# A helical minibinder against a DSBA-like thioredoxin domain

The target was a DSBA-like thioredoxin domain-containing protein from Solirubrobacter.

Target sequence: MVRARTRRQQWCSLTDGYGYHPLLTLTPPFIRSYDHFVGTEGPVLVLFGDYEDPASGAAHRGVTALRERWDGFVYAWRHLPMAEEHPNANGAALAAECAGAQDSFWAFHHVLLARQEALSVPDLLNYAAQIGIDVATLMEDMMDERHADRIVDNIRSAVDSGVRHAPAVFIEGVRWEGGTDPDALEGALRAALAG

Starting binder sequence: NGLSEEEKERKSLEKLKKKFEKMMKKLREELGNEEKTKEYEEVYKAILKAALAGKSEEAKAVYNKAFLASNKKQQKIYQLVYRRMYLQVKES

Computed backbone of the complex, before any changes:
Amino acid sequence: MVRARTRRQQWCSLTDGYGYHPLLTLTPPFIRSYDHFVGTEGPVLVLFGDYEDPASGAAHRGVTALRERWDGFVYAWRHLPMAEEHPNANGAALAAECAGAQDSFWAFHHVLLARQEALSVPDLLNYAAQIGIDVATLMEDMMDERHADRIVDNIRSAVDSGVRHAPAVFIEGVRWEGGTDPDALEGALRAALAG
Amino acid sequence: NGLSEEEKERKSLEKLKKKFEKMMKKLREELGNEEKTKEYEEVYKAILKAALAGKSEEAKAVYNKAFLASNKKQQKIYQLVYRRMYLQVKES
Repeated sequence: MVRARTRRQQWCSLTDGYGYHPLLTLTPPFIRSYDHFVGTEGPVLVLFGDYEDPASGAAHRGVTALRERWDGFVYAWRHLPMAEEHPNANGAALAAECAGAQDSFWAFHHVLLARQEALSVPDLLNYAAQIGIDVATLMEDMMDERHADRIVDNIRSAVDSGVRHAPAVFIEGVRWEGGTDPDALEGALRAALAG
Repeated sequence: NGLSEEEKERKSLEKLKKKFEKMMKKLREELGNEEKTKEYEEVYKAILKAALAGKSEEAKAVYNKAFLASNKKQQKIYQLVYRRMYLQVKES
């Protein structure tokens, strides 16, 4: 368990304000042992995102810009590829998981969200080579669809939590629909920290 | 375990090449369409020619055109076509 039940219960009772949707909650646990996250303490922000979705990229940049000036929270990414709209989103999510198996999830993740218009297989292999990922291993893992279960699990988490489209932000398990610029996110996270 | 870095890479590429051939055989059997098989080979040849000439952006453009014009089943085949080209270039 990443968070104590008492704090979550208290937070839910305090979220009936602007930007939060207190009846839309993330199915626990908020951080699982296999989630991709950074940070060790403070409120937990979960971002469901799609690598080909510009709004997912904007949310990620808002979170990472905030972390440059204040990192007192946990940031987790969960995959929600919108495969019907985005032809390369599934492949990008799979490639990111395969890069994660080589201890390079976050490095690859940042490149993907910086280059959201160039996520074809040729692009993914080029990015892997540029950041020092073993390309032959990455190709084998992708061909075997190794780690695809993590993506399915992330999609299930989104569905269970009432999420239909990327991006979706949950802070301490409550859906945040305010802004994803650094100032808006800081306000939301500090409100969660105060509860 | 005792294999050099080059020997490990070569065996990994050989393994991927065999997996590619097996998957292509299975997909061709499922498609049952000889015209599509010829189309995949034509795209492979075009991508390979461009890549061997050092025209990596042209190779990518040929791949993307075929991939985006395809249904999901064909898209998986074009992904394998590109990986086949990659392995061939590494071997040359």

The site lay mostly on helices. It combined nonpolar target residues, among them Val121, Pro122, Leu125, Val135, Met139, Met142 and Met143, with the acidic Asp123, Asp134, Glu140, Asp144 and Glu145. In the starting design, binder helix 1 lay against the target stretch from Met139 to Asp144, helix 3 met the target's Pro87, Pro122 and Asp123, and helix 4 ran across the methionines and their nonpolar neighbors.

All structures and binding outcomes described here were computed, and none was measured. Each variant was made from the incumbent, the best design up to that point, and compared with it.

## Helix 4 beside the target's Val135

The edit Y86V replaced the binder's Tyr86, which rested against Val135 and Met139 of the target. The calculation strongly disfavored it. No reliable bound arrangement was predicted, so the new contacts could not be read. Valine is short and branches close to the backbone, and it probably could not reach the surface that the ring had covered.

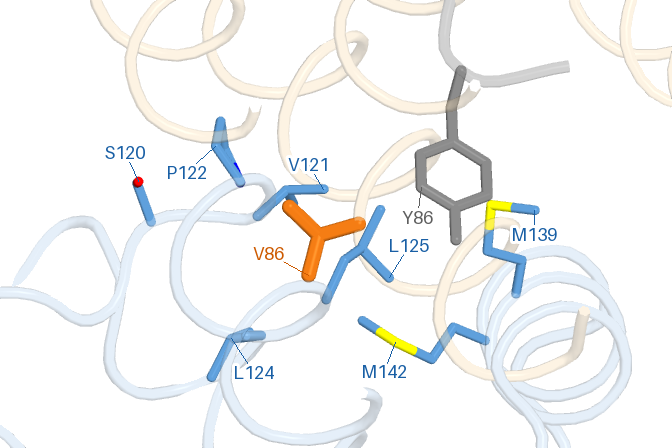
Y86V overlaid on the incumbent's pose, with the old side chain gray, the new one orange and target residues, including Leu125, Met139 and Met142, blue. The close-ups each come from a single predicted structure, whose polar contacts are dashed; a bond that most other predictions lack is treated as absent in the text.

## Helix 3 and the target's Ser120 to Asp123

The binder's Asn64 only grazed the target's Ser120, and N64E put a longer, negatively charged side chain there. This variant was heavily disfavored, and its placement on the target was uncertain. Glutamate cannot donate a hydrogen bond from its side chain as asparagine can, and its charge may have suited the acidic site poorly, though so light a contact hardly explained so large an effect.

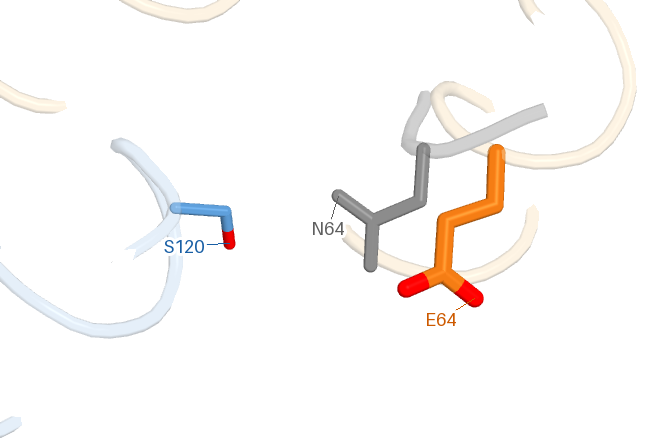
N64E superimposed on the incumbent's pose, beside the target's Ser120.

K60E reversed the charge of the binder's Lys60, which lay against the target's Pro122 and formed a salt bridge with Asp123. The calculation disfavored the reversal by a wide margin and gave no dependable complex. The likely cause was electrostatic, since an attractive pair would have become two neighboring carboxylates.

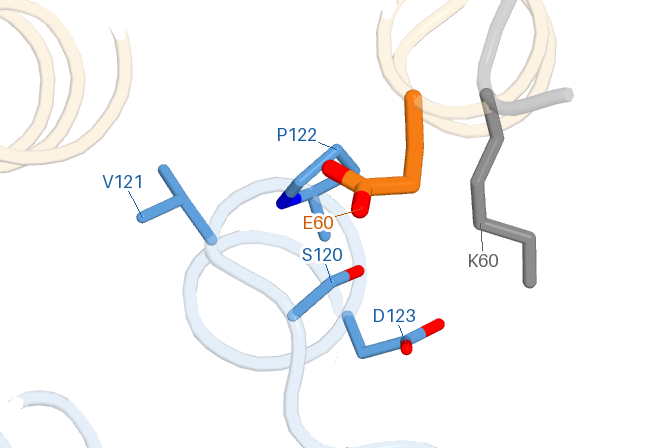
K60E laid onto the incumbent's pose, with target residues Ser120 through Asp123.

In Y63E, glutamate took the place of the binder's Tyr63, another partner of the target's Pro122. The variant was strongly disfavored, with no convincing binding geometry. Aromatic rings pack well against proline, and glutamate presumably removed that broad surface while bringing a charge to a nonpolar spot.

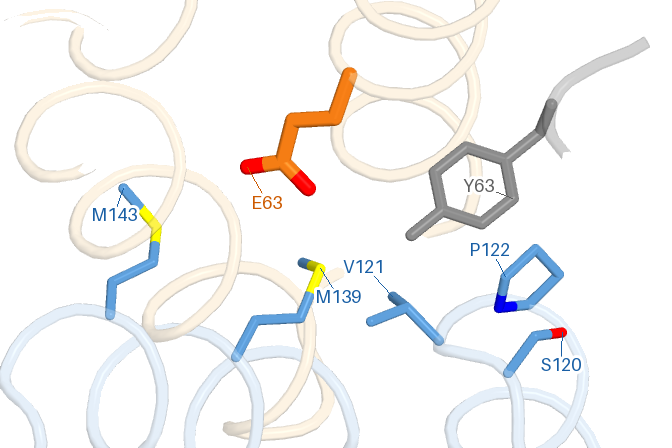
Y63E overlaid on the incumbent's pose, with target residues including Ser120, Val121 and Pro122.

N64L returned to the binder's Asn64, at the fringe of the target's Ser120, with a nonpolar residue of similar size. It was sharply disfavored by the calculation and could not be placed with confidence. Because a charged and an uncharged replacement both fared badly, repulsion alone could not account for this position. The asparagine amide may have supplied a polar interaction or a local fit that neither reproduced. The starting design remained the incumbent.

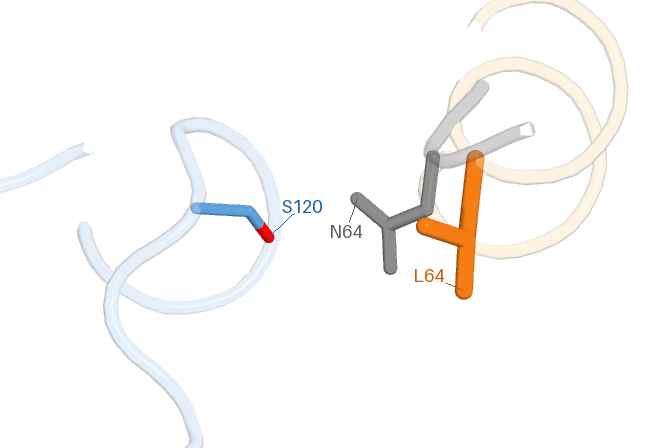
N64L superimposed on the incumbent's pose, next to the target's Ser120.

## Around the target's methionines

The binder's Arg83 lay across the target's Met139, Met142 and Met143, and R83M exchanged it for methionine. The calculation strongly favored this variant, which became the incumbent. Met83 contacted the target's Val121, Met139 and Met142. On helix 1, the binder's Lys19 took over from Lys15 in packing against the target's Glu140, and the binder's Phe20 reached the target's Met143.

Arginine had held a charge against a nonpolar patch with no salt bridge to the target in compensation. Stripping water from such a group is costly, and relief from that cost was the likely source of the predicted gain.

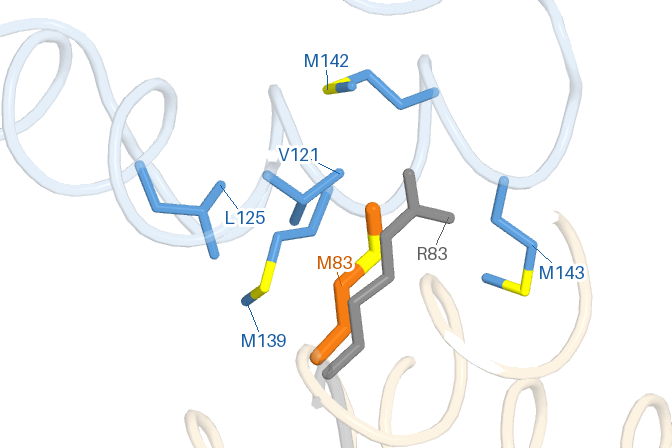
R83M among the target's Val121, Leu125, Met139, Met142 and Met143.

With Met83 in place, the binder's Leu16 touched the target's Ala136 and Glu140. L16Y enlarged it to tyrosine and was disfavored by the calculation. The ring kept contact with the target's Glu140 but traded Ala136 for Met143, suggesting that it did not fit where the smaller leucine had sat.

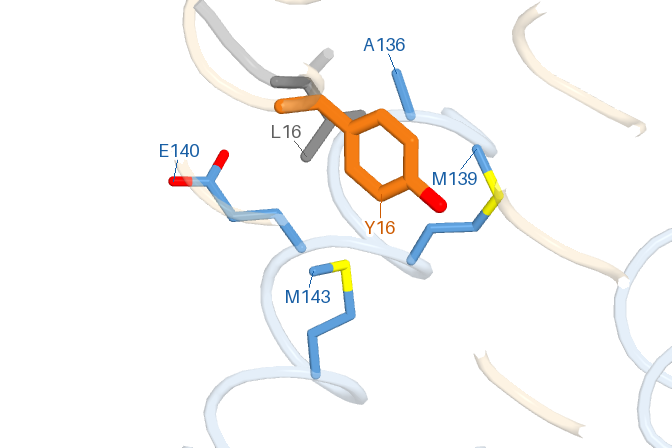
L16Y with the target's Ala136, Met139, Glu140 and Met143.

## Along helix 4

K72S shortened the binder's Lys72, which just brushed the target's Ala83. The calculation was indifferent, and the edit was not kept. Serine made no persistent contact with the target, so the lysine's glancing one had probably contributed little.

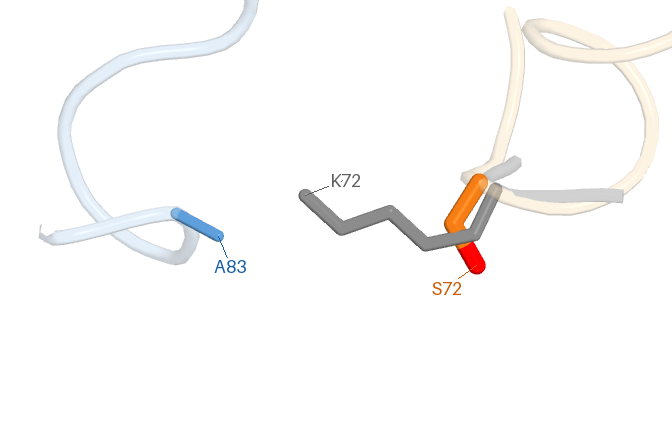
K72S near the target's Ala83.

The binder's Tyr82 lay on the target's Pro122 and Leu125, and Y82F removed only its hydroxyl. The variant was neither favored nor disfavored, and the incumbent stood. Phenylalanine retained both contacts, which implied that the ring did the useful work.

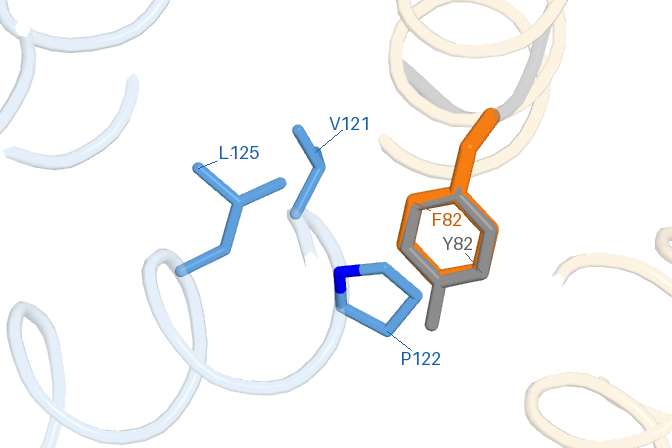
Y82F with the target's Val121, Pro122 and Leu125.

Y82I took away the same ring from the target's Pro122 and Leu125, leaving a branched aliphatic side chain. The calculation strongly disfavored it. Isoleucine touched the target's Val121 and Pro122 but no longer reached Leu125. Taken with Y82F, this suggested that hydrophobicity was insufficient and that the position needed the length and flat face of an aromatic residue.

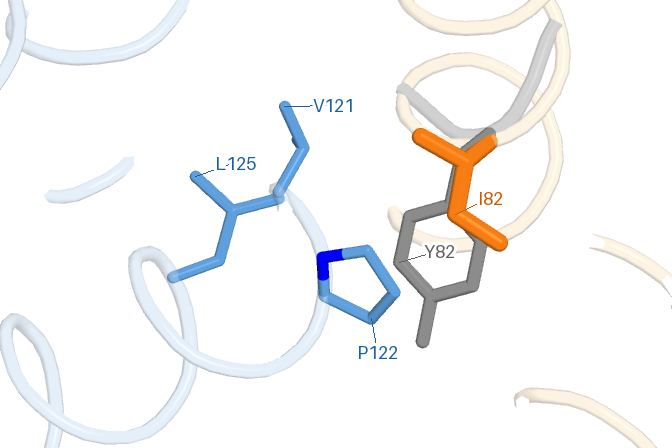
Y82I with the target's Val121, Pro122 and Leu125.

M83V shortened the binder's Met83, then in contact with the target's Val121, Met139 and Met142. The result was about level with the incumbent, and methionine stayed. Valine met the target's Met139 and Met143, and contacts shifted elsewhere. The binder's Ser12 gained a hydrogen bond to the target's Asp134, while the binder's Leu13 and Lys19 settled against the target's Ala136 and Asp144, respectively. In exchange, Lys19 lost its salt bridge to the target's Glu140, and the binder's Phe20 and Phe67 parted from the target's Met143 and Pro87.

These changes may have offset one another. That two differently shaped nonpolar residues served about equally also suggested that R83M had owed more to removing arginine than to anything peculiar to methionine.

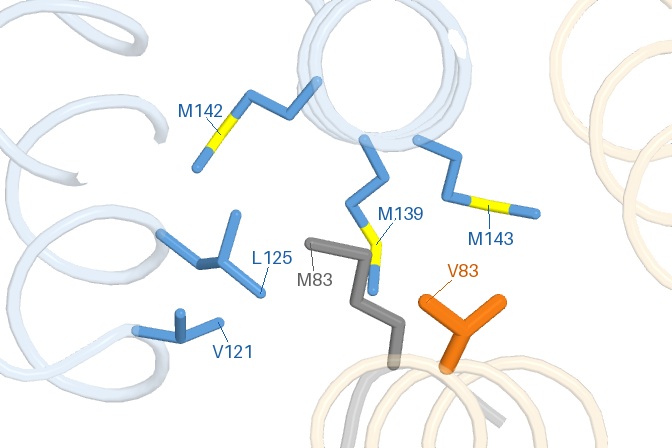
M83V among the target's Val121, Leu125, Met139, Met142 and Met143.

In the incumbent, the binder's Tyr86 covered the target's Leu125, Val135 and Met139. Y86H substituted a smaller, more polar ring. The calculation showed no clear preference, so tyrosine was retained. Histidine held the target's Leu125 and Met139 without Val135, and the binder's Phe20 gained a contact with that same methionine. The contrast with Y86V pointed to a need for a ring with enough reach, although the two edits were made in different incumbents.

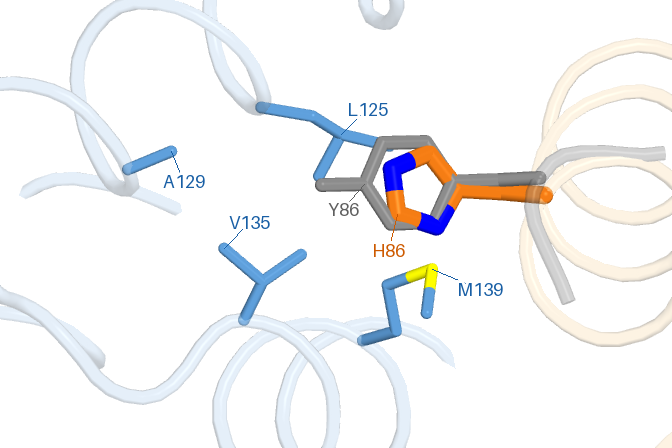
Y86H with the target's Leu125, Ala129, Val135 and Met139.

K73D reversed the charge of the binder's Lys73, which had no stable partner on the target. The calculated outcome was essentially unchanged, and the edit was dropped. Aspartate found no partner either. Comparison with K60E suggested that the cost of a negative charge depended on where it sat.

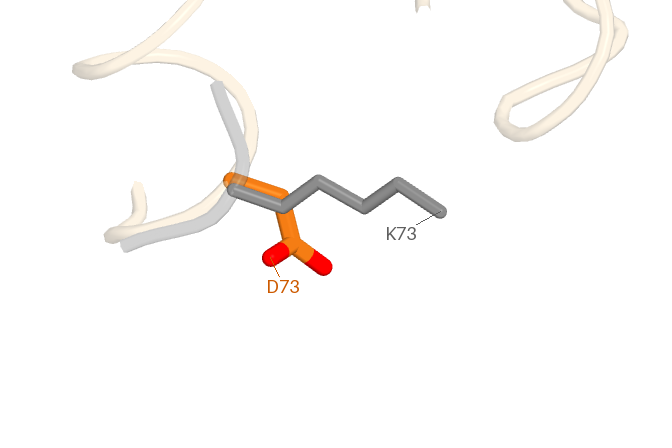
K73D, with no target residue near enough to be shown.

The binder's Leu80 leaned on the target's Met143, and L80V trimmed it by one carbon. The calculation favored neither form, leaving leucine in place. Valine still reached the target's Met143, although the binder's Lys19 ceased to. The shorter side chain apparently preserved enough of the nonpolar contact.

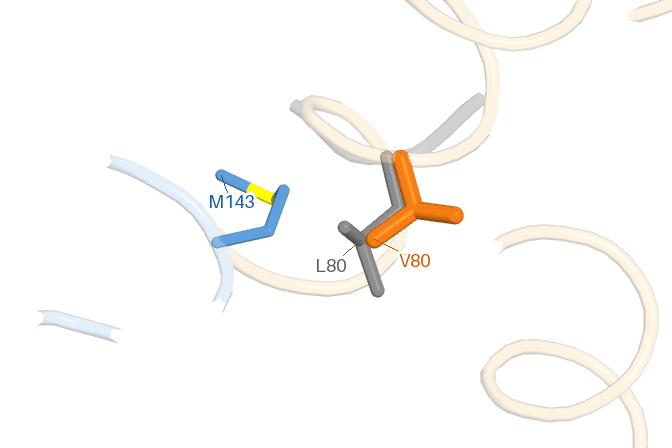
L80V beside the target's Met143.

## Helix 1 and the target's Asp134 to Met143

S12R placed arginine at the binder's Ser12, which made no lasting contact in the incumbent. The variant was favored by the calculation and became the incumbent, now carrying R83M+S12R. Arg12 formed a salt bridge with the target's Asp134 and a hydrogen bond to Thr137. The binder's Phe20 added contacts with the target's Met139 and Glu140, and the binder's Lys76 gained a hydrogen bond to the target backbone at Met143. Meanwhile, the binder's Lys19 and Met83 lost touch with the target's Met143 and Val121, respectively.

Arginine probably helped by spanning a gap that serine could not reliably bridge. The residue type that had been a liability against the methionines here had both an opposite charge and a hydrogen-bond acceptor to meet.

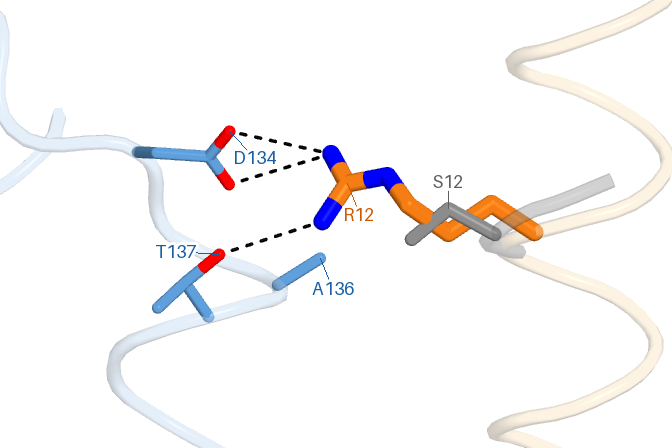
S12R with the target's Asp134, Ala136 and Thr137.

F20L replaced the binder's Phe20, now spread over the target's Met139, Glu140 and Met143. The calculation treated the two designs as roughly equal, and phenylalanine remained. Leucine touched only the target's Met143, but the binder's Leu16 picked up both methionines. The binder's Lys19 also regained the target's Met143 as the binder's Gln79 lost it. Neighbors on helix 1 seemed able to cover what the ring had vacated.

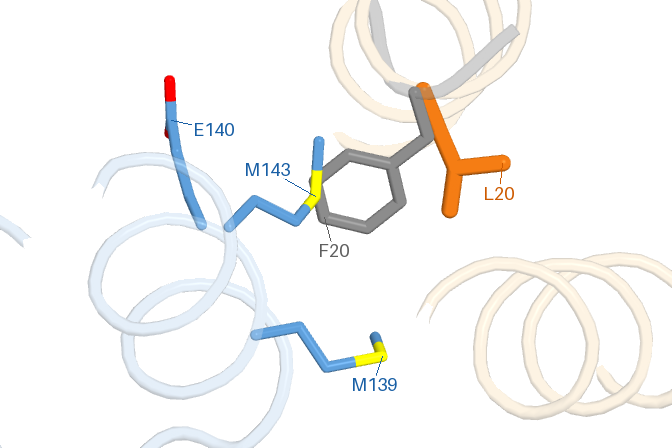
F20L with the target's Met139, Glu140 and Met143.

## Helices 3 and 2

Y63F removed the hydroxyl from the binder's Tyr63, which sat against the target's Pro122. This made no appreciable difference to the calculation and was not carried forward. Phenylalanine kept the target's Pro122 and added Val121. Set beside Y63E, the result suggested that the nonpolar ring mattered and the hydroxyl was dispensable.

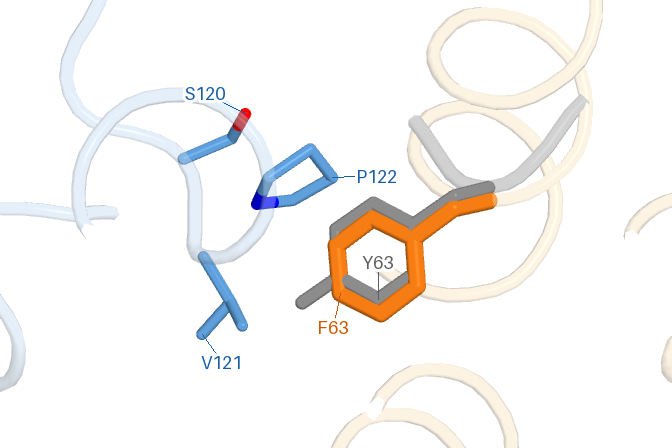
Y63F with the target's Ser120, Val121 and Pro122.

L52K introduced a charge on helix 2, where the binder's Leu52 had no sustained contact with the target. The variant was neither favored nor disfavored, and the incumbent was unchanged. Lysine likewise stayed clear of the target, which probably explained the tolerance, though the binder's Met83 recovered its contact with the target's Val121.

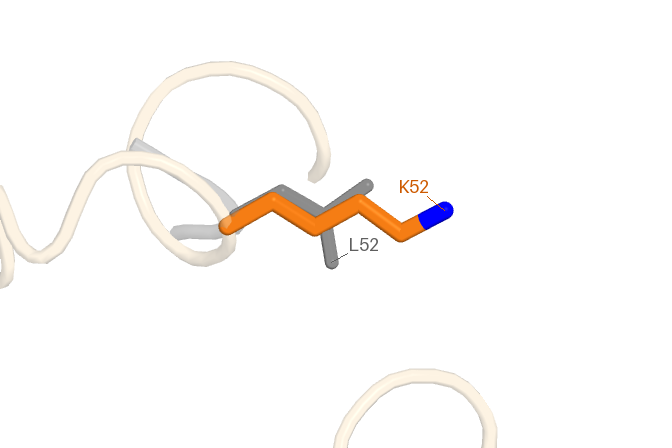
L52K, with no target residue close enough to appear.

## The interface as a whole

The best design was R83M+S12R. The calculation strongly favored it over the start and predicted its interface with confidence.

Final binder sequence: NGLSEEEKERKRLEKLKKKFEKMMKKLREELGNEEKTKEYEEVYKAILKAALAGKSEEAKAVYNKAFLASNKKQQKIYQLVYMRMYLQVKES

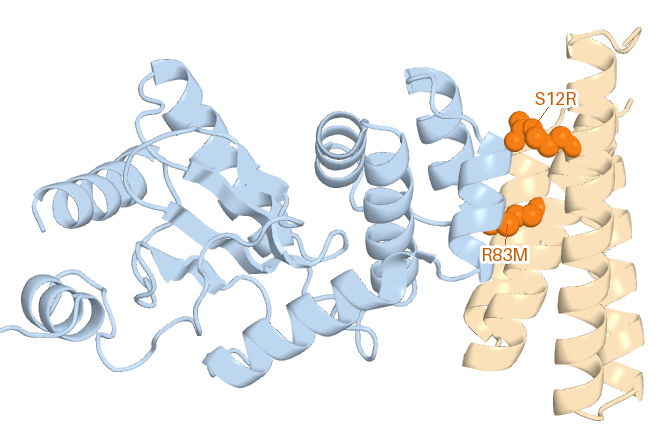
The final complex, with the target pale blue, the binder pale orange and the side chains changed by R83M+S12R as orange spheres.

The predictions favored a binder that met the target's methionines with nonpolar side chains on helix 4. At binder position 83, methionine was much preferred to arginine, and valine did about as well as methionine. Binder positions 82 and 86, near the target's Leu125, called for rings: tyrosine or phenylalanine at 82, and tyrosine or histidine at 86. Smaller nonpolar residues were tolerated at binder positions 20 and 80.

On helix 3, the predictions favored an aromatic residue at 63 against the target's Pro122, lysine at 60 opposite the target's Asp123, and asparagine at 64, which hydrogen-bonded to the target's Ser120 in the final model. On helix 1, they preferred leucine to tyrosine at 16, and arginine to serine at 12, within reach of the target's Asp134. The binder's Lys19 and Lys76 formed further salt bridges, and its Phe67 and Leu68 covered the target's Pro87, but no variant tested these residues.

The changes to avoid, by these predictions, were arginine against the methionine patch, glutamate at binder positions 60, 63 or 64, leucine at 64, tyrosine at 16, and β-branched residues in place of the rings at 82 and 86.